Redesigning a minibinder against a Methanothrix DUF5615 family PIN-like protein

Target, the DUF5615 family PIN-like protein from Methanothrix (possibly one domain of it): MRLLADENVPIKAIELLRKMGYDVLSISESTPQACDRDIMMLAEREGRILLTFDKDFGELAFNSITKPSCGIILFRIPLRSADYIALFIAGIIESGCDWPGNFAVVEPGRIRLRKL

Starting minibinder: MSKRRRRRERRELKRIERMFEEVQREVEEEPVDERLISRLLKLVVRLFELGRETKDPEIRRKIRKLLAKMRKFIWKILAKLEEREKQ

This is the structural model for those sequences.
């Protein structure tokens, strides 16, 4: 499973996902000035699931010609600690949910999928 | 060298199991807080590191079983934490 982490995904979450064996590309490490459209195009080009905290990706994705076919996961969770966020994201990625073709909104105890 | 390394790895795995059991008991008695979350993260990281380093298939199999238990527990704990925040 290949992932693309938006600039707002904490480094501890990225490090945990990499230790778990996932191929994670970090916008913060590679292209920190990339706009949201460029990030979506990169995700589609490389076959990566996009991880983000930015709700604006929803409107962009549904109104765009180029969509990440592997899916987008929007985390709407409390910004407690990096440790909390790392465990939460890791748990969601391990959940076995069907991400491809979907815009997922993830909240504590709830996952909502909307077909792209 | 492999016998000495294998014994060290088994001891580390047992330490992690004991620490996880302690966390499970604490959750039965005390509210979940950020200190407990940090402890769980440290245990998960130690298990993945041990799993990457070990060449013993039996130790690797035990690690996978323990990680599965920890994933279920962690998901429950994170859900419990959010329920309490809504009250």
């Amino acid at each position: 499973m290949r992932l693309l982490a938006d600039e707002n995904v904490p480094i501890k979450a990225i490090e945990l996902l990499r230790k778990m064996g996932y191929d994670v590309l970090s916008i913060s490490e590679s292209t920190p000035q990339a706009c949201d459209r460029d990030i979506m195009m990169l995700a589609e080009r490389e076959g990566r699931i996009l991880l983000t905290f930015d709700k604006d990706f929803g409107e962009l994705a549904f109104n765009s010609i180029t969509k990440p076919s592997c899916g987008i996961i929007l985390f709407r969770i409390p910004l407690r600690s990096a440790d909390y966020i790392a465990l939460f994201i890791a748990g969601i990625i391990e959940s076995g949910c069907d991400w491809p073709g979907n815009f997922a909104v993830v909240e504590p105890g709830r996952i909502r999928l909307r077909k792209l | 060298m492999s016998k000495r390394r294998r014994r060290r790895e088994r001891r580390e795995l047992k330490r992690i199991e004991r620490m996880f059991e302690e966390v499970q008991r604490e959750v039965e008695e005390e509210p979940v807080d950020e200190r407990l979350i940090s402890r769980l993260l440290k245990l998960v990281v130690r298990l993945f590191e041990l799993g990457r380093e070990t060449k013993d298939p039996e130790i690797r199999r035990k690690i996978r079983k323990l990680l599965a238990k920890m994933r279920k527990f962690i998901w429950k704990i994170l859900a419990k934490l959010e329920e309490r925040e809504k009250q």

All structures and binding effects here are computed, not measured.

1. The first mutant is E34L, made in the starting binder, which serves as the reference. E34, in the binder's second helix, hydrogen bonds to target S81. The variant's predicted engagement with the target fades, and the reference stays. The mutant cannot be placed reliably on the target, so its contacts are unknown, but a greasy leucine may be a poor match for this polar loop.

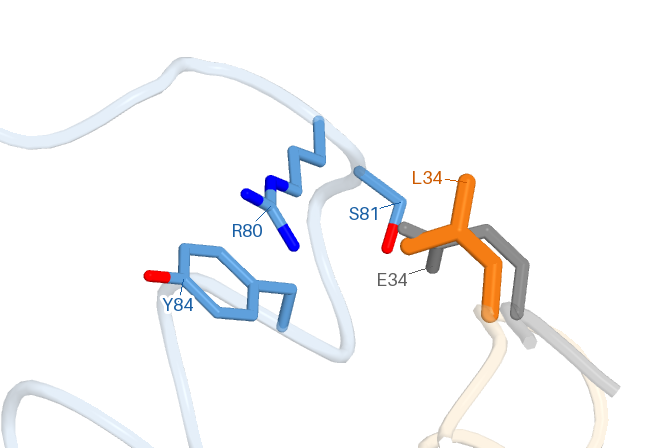
E34L near target R80, S81 and Y84, with the old side chain in gray, the new one in orange and the target's residues in blue. Each close-up shows one of several predicted models, with close polar atoms joined by dashes; the text follows the consensus of the predictions, so the two can differ.

2. E82V changes a glutamate in the binder's third helix that rests against target P78 and P108, forms a salt bridge with target R80 and hydrogen bonds to target Y84. The mutant is predicted to bind about as well as the reference and is not kept. Valine retains only the proline contacts, which suggests that the polar links add little here.

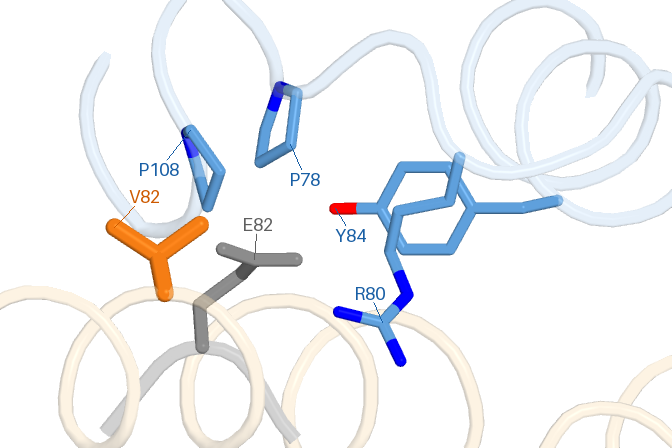
E82V near target P78, R80, Y84 and P108.

3. E34L+R71L replaces both the binder's hydrogen bond donor or acceptor facing target S81 and a third-helix arginine that lies against target E94 in a salt bridge. The pair weakens predicted binding and is dropped. The new L34 leans on target R80 and L71 on target E94, while binder V44 reaches target L87. Neither leucine can make the old polar link, but E34L is unfavorable alone, so the cost of R71L is unclear.

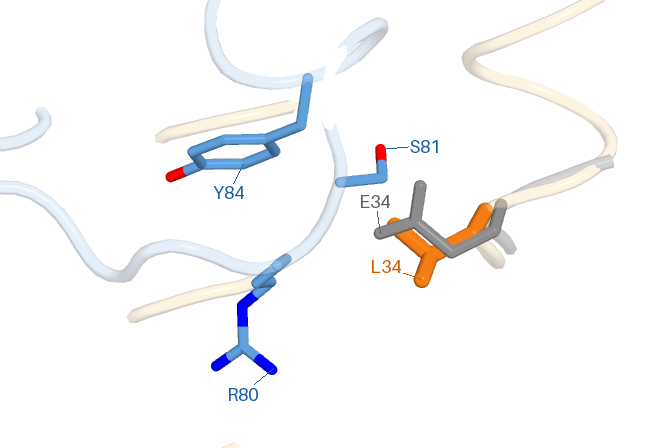
E34L near target R80, S81 and Y84.

4. L40E+I74V alters binder residues near target L87: L40, in the second helix, only grazes it, while I74, in the third, sits against it. The result is probably a worse binder, and the reference stands. No dependable binding arrangement emerges. Placing a charge near the target leucine or trimming its hydrophobic cover could each be responsible.

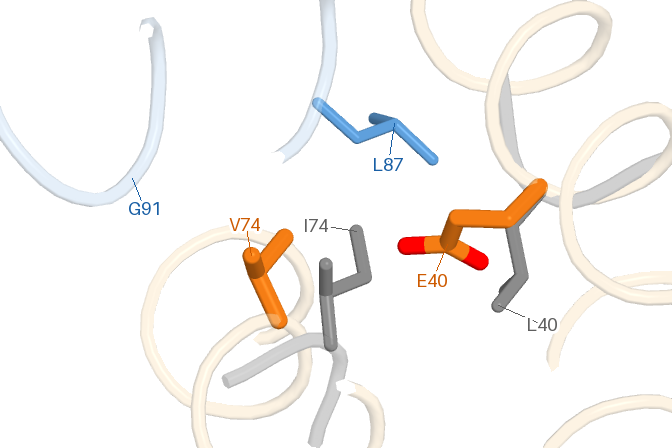
L40E+I74V near target L87 and G91.

5. L40A+R71M revisits the binder leucine that skims target L87 and the arginine paired with target E94. This variant's engagement with the target likely declines, so it is set aside. A40 remains at the fringe of the interface, and M71 lies along target A90 and E94 without a salt bridge. The lost charge could matter, as could lost support within the binder at position 40; this mutant cannot separate them.

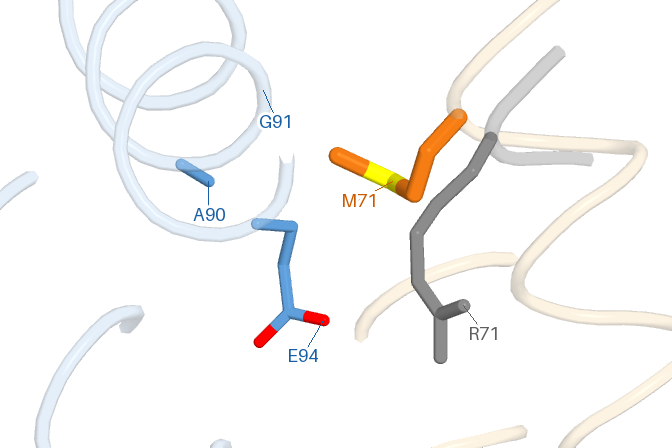
R71M near target A90, G91 and E94.

6. E34N+L78V changes the binder's partner for target S81 and a third-helix leucine nestled against target Y84 and F88. Together they are expected to make the binder hold the target less well, and neither is kept. The modelled complex is too uncertain to show contacts. One possibility is that valine, shorter and less suited to a helix, covers the target's aromatic rings poorly.

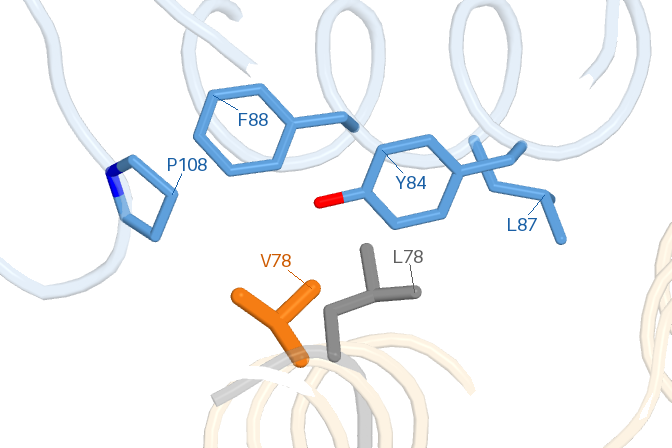
L78V near target Y84, L87, F88 and P108.

7. I37V+E85D shortens two binder side chains. I37, in the second helix, touches target D83 and Y84, and E85, near the end of the third, forms a salt bridge with target R80. The pair greatly improves predicted binding and becomes the reference. Both new residues keep their predecessors' partners; binder W75 now also reaches target G91, while binder R71 loses its salt bridge to target E94. Shorter side chains may let the helices settle more snugly, but the contacts do not explain so large a gain or show which mutation supplies it.

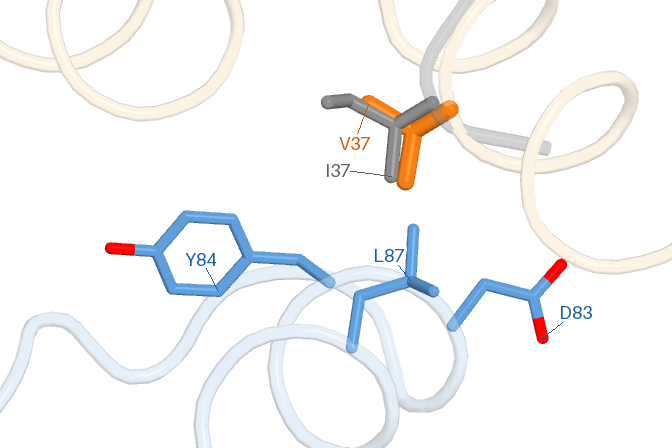
I37V near target D83, Y84 and L87.

8. F48Y adds a hydroxyl to a ring in the binder's second helix that lies against target M20. The mutant is probably a better binder and takes over as the reference. Y48 contacts target L16, K19 and M20 and hydrogen bonds to target E94. Binder L41 also reaches target A86, and binder R71 regains its salt bridge. Tyrosine seems to suit the border of a hydrophobic patch, where its ring can cover nonpolar groups while its hydroxyl meets an acid.

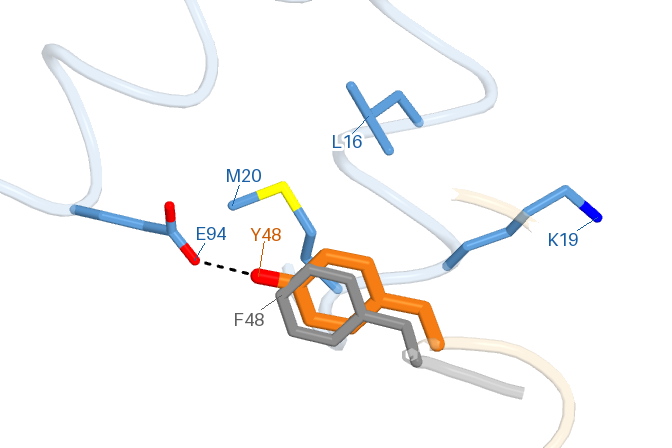
F48Y near target L16, K19, M20 and E94.

9. L41Y+L78F turns two binder leucines into aromatics. L41, in the second helix, touches target D83, A86 and L87, while L78 now touches target Y84, L87 and F88. The variant's engagement with the target likely intensifies, and it is the new reference. Y41 keeps the old contacts, extends to target K12 and L16, and hydrogen bonds to the K12 backbone; F78 keeps the same neighbors. Binder V44 meets target L87, and a salt bridge to target R80 passes from binder E34 to binder E82. The larger rings plausibly fill the interface better, though their separate contributions are unknown.

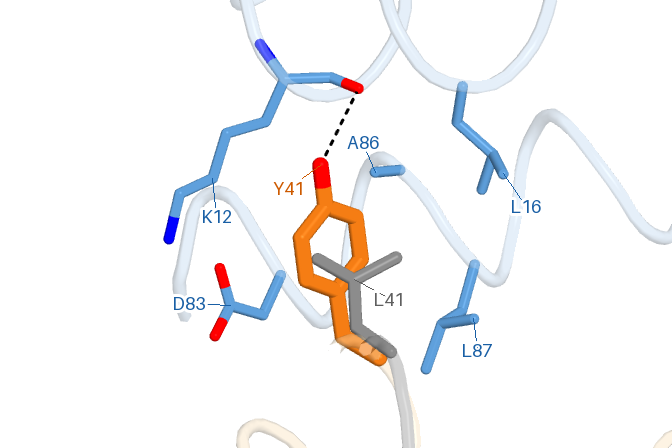
L41Y near target K12, L16, D83, A86 and L87.

10. R71N+R84Q removes two positive charges from the binder's third helix, one paired with target E94 and the other close to the like charge of target R80. The mutant is predicted to bind much as the reference does and is not adopted. Neither new residue holds a lasting contact. Binder Y48 loses its hydrogen bond to target E94, while binder R52 gains one to the backbone of target R18. Losses and gains may cancel, or both arginines may contribute little.

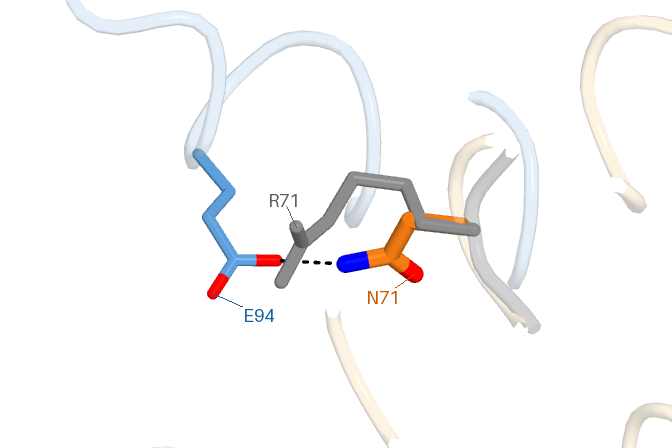
R71N near target E94.

11. Y41T+D85Y replaces the binder tyrosine that stretches from target L87 to K12, and the aspartate paired with target R80. The combination weakens modelled binding and is discarded. T41 touches only target D83 and L87. Y85 rests against target R80 without a salt bridge, and binder L81 loses contact with that arginine. Reduced reach at position 41 and the missing charge at 85 are both plausible causes.

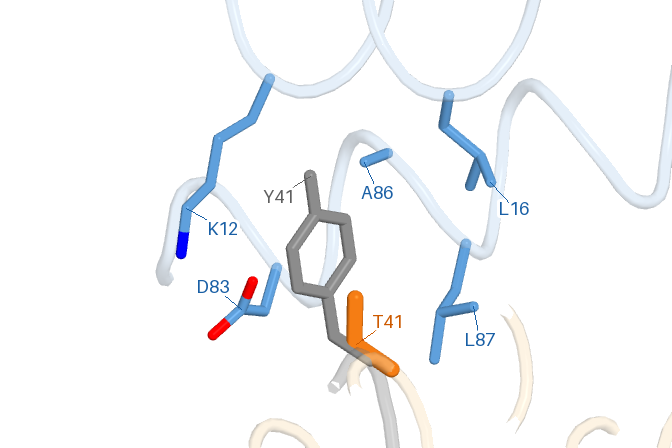
Y41T near target K12, L16, D83, A86 and L87.

12. Y41W+V44I enlarges neighbors on the binder's second helix: Y41, which hydrogen bonds to the backbone of target K12, and V44, which touches target L87. This is probably a poorer binder, so the reference holds. W41 still meets target K12, D83 and L87 but gives up the hydrogen bond and target L16 and A86. I44 adds contact with target L16, and binder R71 lies closer against target E94. Tryptophan may lack the shape and hydroxyl this site favors, although I44 could share the blame.

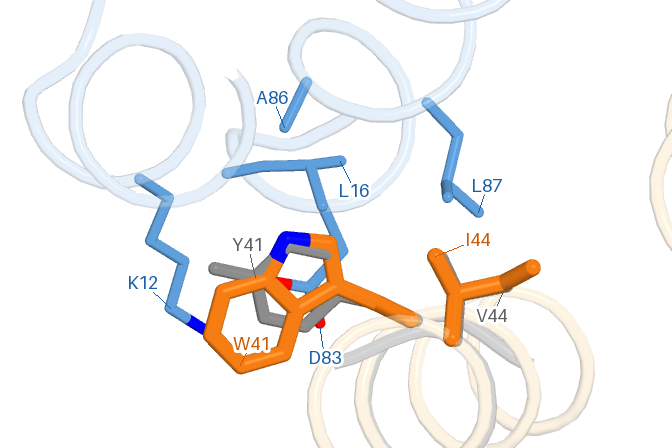
Y41W+V44I near target K12, L16, D83, A86 and L87.

13. R52W+R71K changes a second-helix binder arginine that just brushes target K19, and the arginine paired with target E94. The variant's engagement with the target likely remains steady, and the reference is retained. W52 hydrogen bonds to the backbone of target K19, K71 lies against target E94 and preserves the salt bridge, and binder S38 nestles against target D83. Lysine appears able to stand in for arginine, and the extra contacts bring no evident net gain.

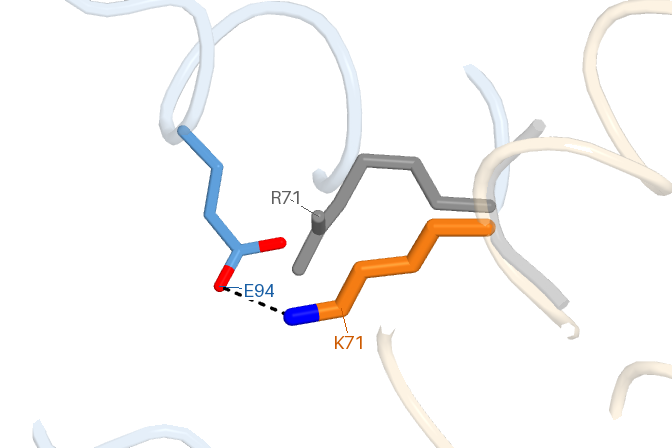
R71K near target E94.

14. R84W replaces the binder arginine that sits near the positively charged target R80. The mutation is expected to make no real difference to binding and is not carried forward. W84 finds no stable partner on the target. As with glutamine in mutant 10, removing the like charge brings no apparent benefit, so any repulsion is probably weak.

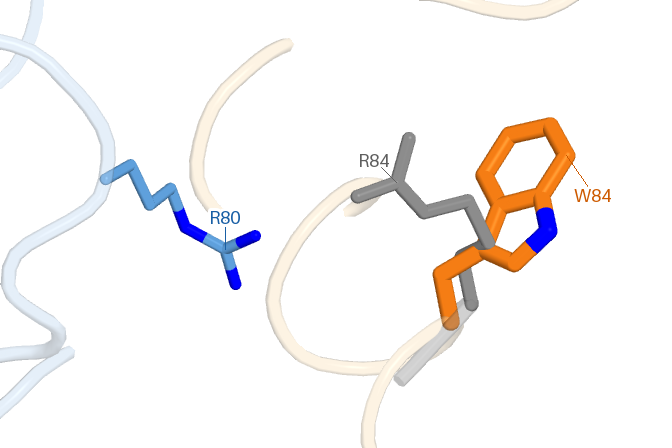
R84W near target R80.

15. L81V+D85Q alters the end of the binder's third helix, where L81 rests against target R80 and Y84, and D85 pairs with R80. The mutations weaken predicted binding and are left behind. V81 keeps its neighbors, but Q85 touches target R80 without a salt bridge. Binder E82 gains a hydrogen bond to target Y84, and binder E34 loses its own to target S81. Together with mutant 11, this hints that position 85 prefers an acid, though both tests include a second mutation.

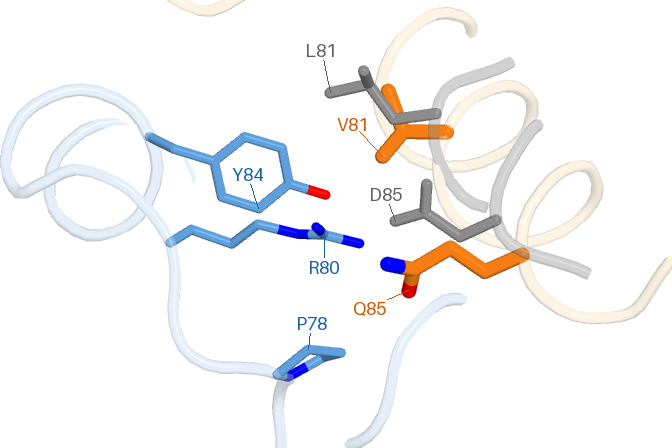
L81V+D85Q near target P78, R80 and Y84.

16. R71D reverses the charge of the binder residue paired with target E94. The mutant is probably a far worse binder, and the reference is unchanged. The binder shifts on the target, leaving D71 only loosely near target P108 and G109, and binder Y48 loses its hydrogen bond to target E94. Since neutral asparagine is tolerated in mutant 10, repulsion between the acids is a likelier explanation than the missing salt bridge alone.

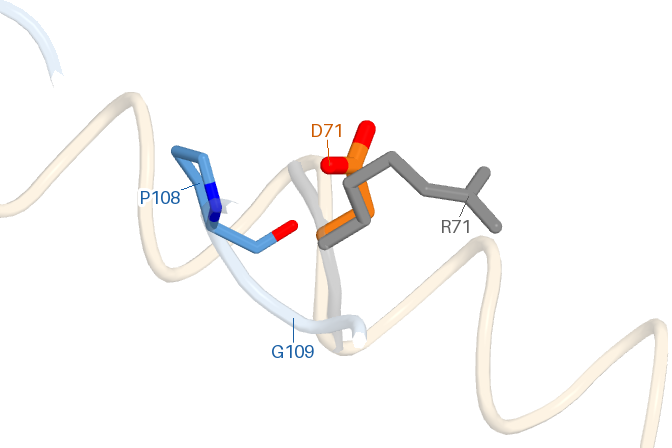
R71D near target P108 and G109, with the reference binder overlaid on the mutant's pose.

17. E34D+V44L shortens the binder's hydrogen bond partner for target S81 and lengthens the valine against target L87. The variant's predicted engagement with the target stays about level, and it is not kept. D34 only skims target R80 and S81, while L44 touches both target L16 and L87. The effects may offset each other, or both positions may tolerate conservative changes.

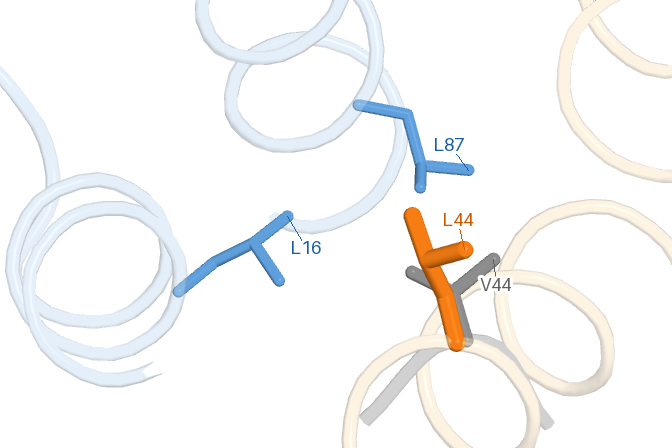
V44L near target L16 and L87.

18. S38P+F78D replaces a second-helix binder serine that hydrogen bonds to target D83, and the ring seated against target Y84, L87 and F88. The pair is predicted to make binding much worse and is rejected. P38 hardly reaches target D83. D78 forms a salt bridge with target R80 and hydrogen bonds to target Y84, but abandons target L87 and F88. Binder E34 and Y48 lose their hydrogen bonds, despite new contacts from binder L40, R71 and W75. Proline may distort the helix, and aspartate likely leaves the hydrophobic patch poorly covered; either could be costly.

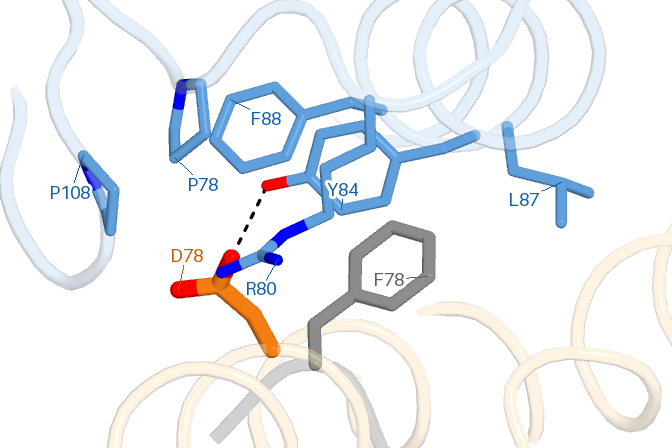
F78D near target P78, R80, Y84, L87, F88 and P108.

19. E34N, now on its own, swaps the binder glutamate bonded to target S81 for a neutral amide. It has essentially no effect on predicted binding, and the reference stays. N34 makes only glancing contact with target R80 and S81, so the hydrogen bond seems dispensable. This points toward L78V as the trouble in mutant 6, although the reference has changed since then.

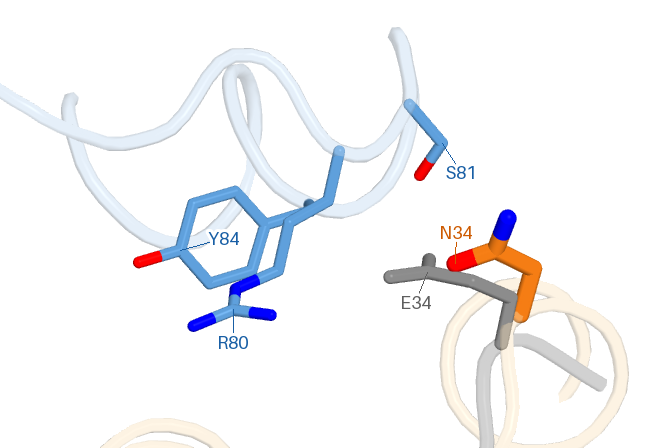
E34N near target R80, S81 and Y84.

The best design overall is mutant 9, which carries I37V+L41Y+F48Y+L78F+E85D. It has a confidently modelled interface and is predicted to bind far better than the starting binder.

Final minibinder: MSKRRRRRERRELKRIERMFEEVQREVEEEPVDERLVSRLYKLVVRLYELGRETKDPEIRRKIRKLLAKMRKFIWKIFAKLEERDKQ

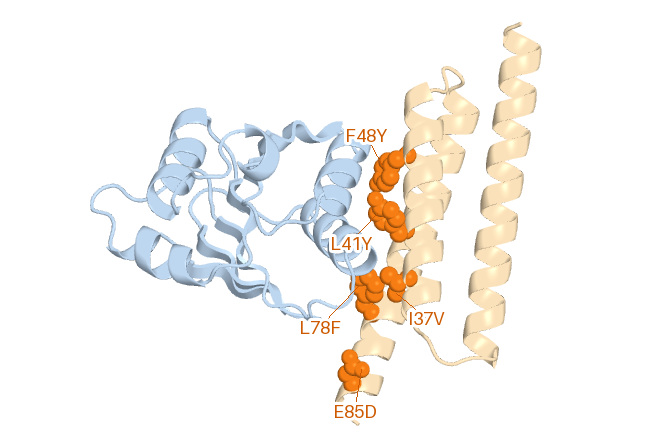
The whole final complex, with the target in pale blue, the binder in pale orange and the side chains that differ from the start as orange spheres.

The predictions favor a binder that covers the target's hydrophobic surface around L16, M20, Y84, L87 and F88 with two helices. Binder Y41 and Y48 combine ring contacts with hydrogen bonds, to the target's K12 backbone and E94 side chain respectively. Binder F78 sits against target Y84, L87 and F88, supported by nonpolar V37, V44, I74, W75 and L81. Of the retained mutations, only F48Y is tested alone, so it has the clearest individual support.

Around the edge, the predictions favor an acid at binder position 85 facing target R80, with aspartate in the best design, and a polar residue at 34. Binder S38 and E49 pair with target D83 and K19 in the model. Position 71 accepts arginine, lysine or apparently asparagine, while 52, 82 and 84 tolerate the substitutions tried.

The clearest things to avoid are an acid at binder position 71, near target E94, and leucine at 34. Paired mutations also argue, less directly, against replacing Y41 with threonine or tryptophan, putting a small or charged residue at 78, shrinking I74 or L81, changing L40 to glutamate or alanine, neutralizing 85, and placing proline in the second helix.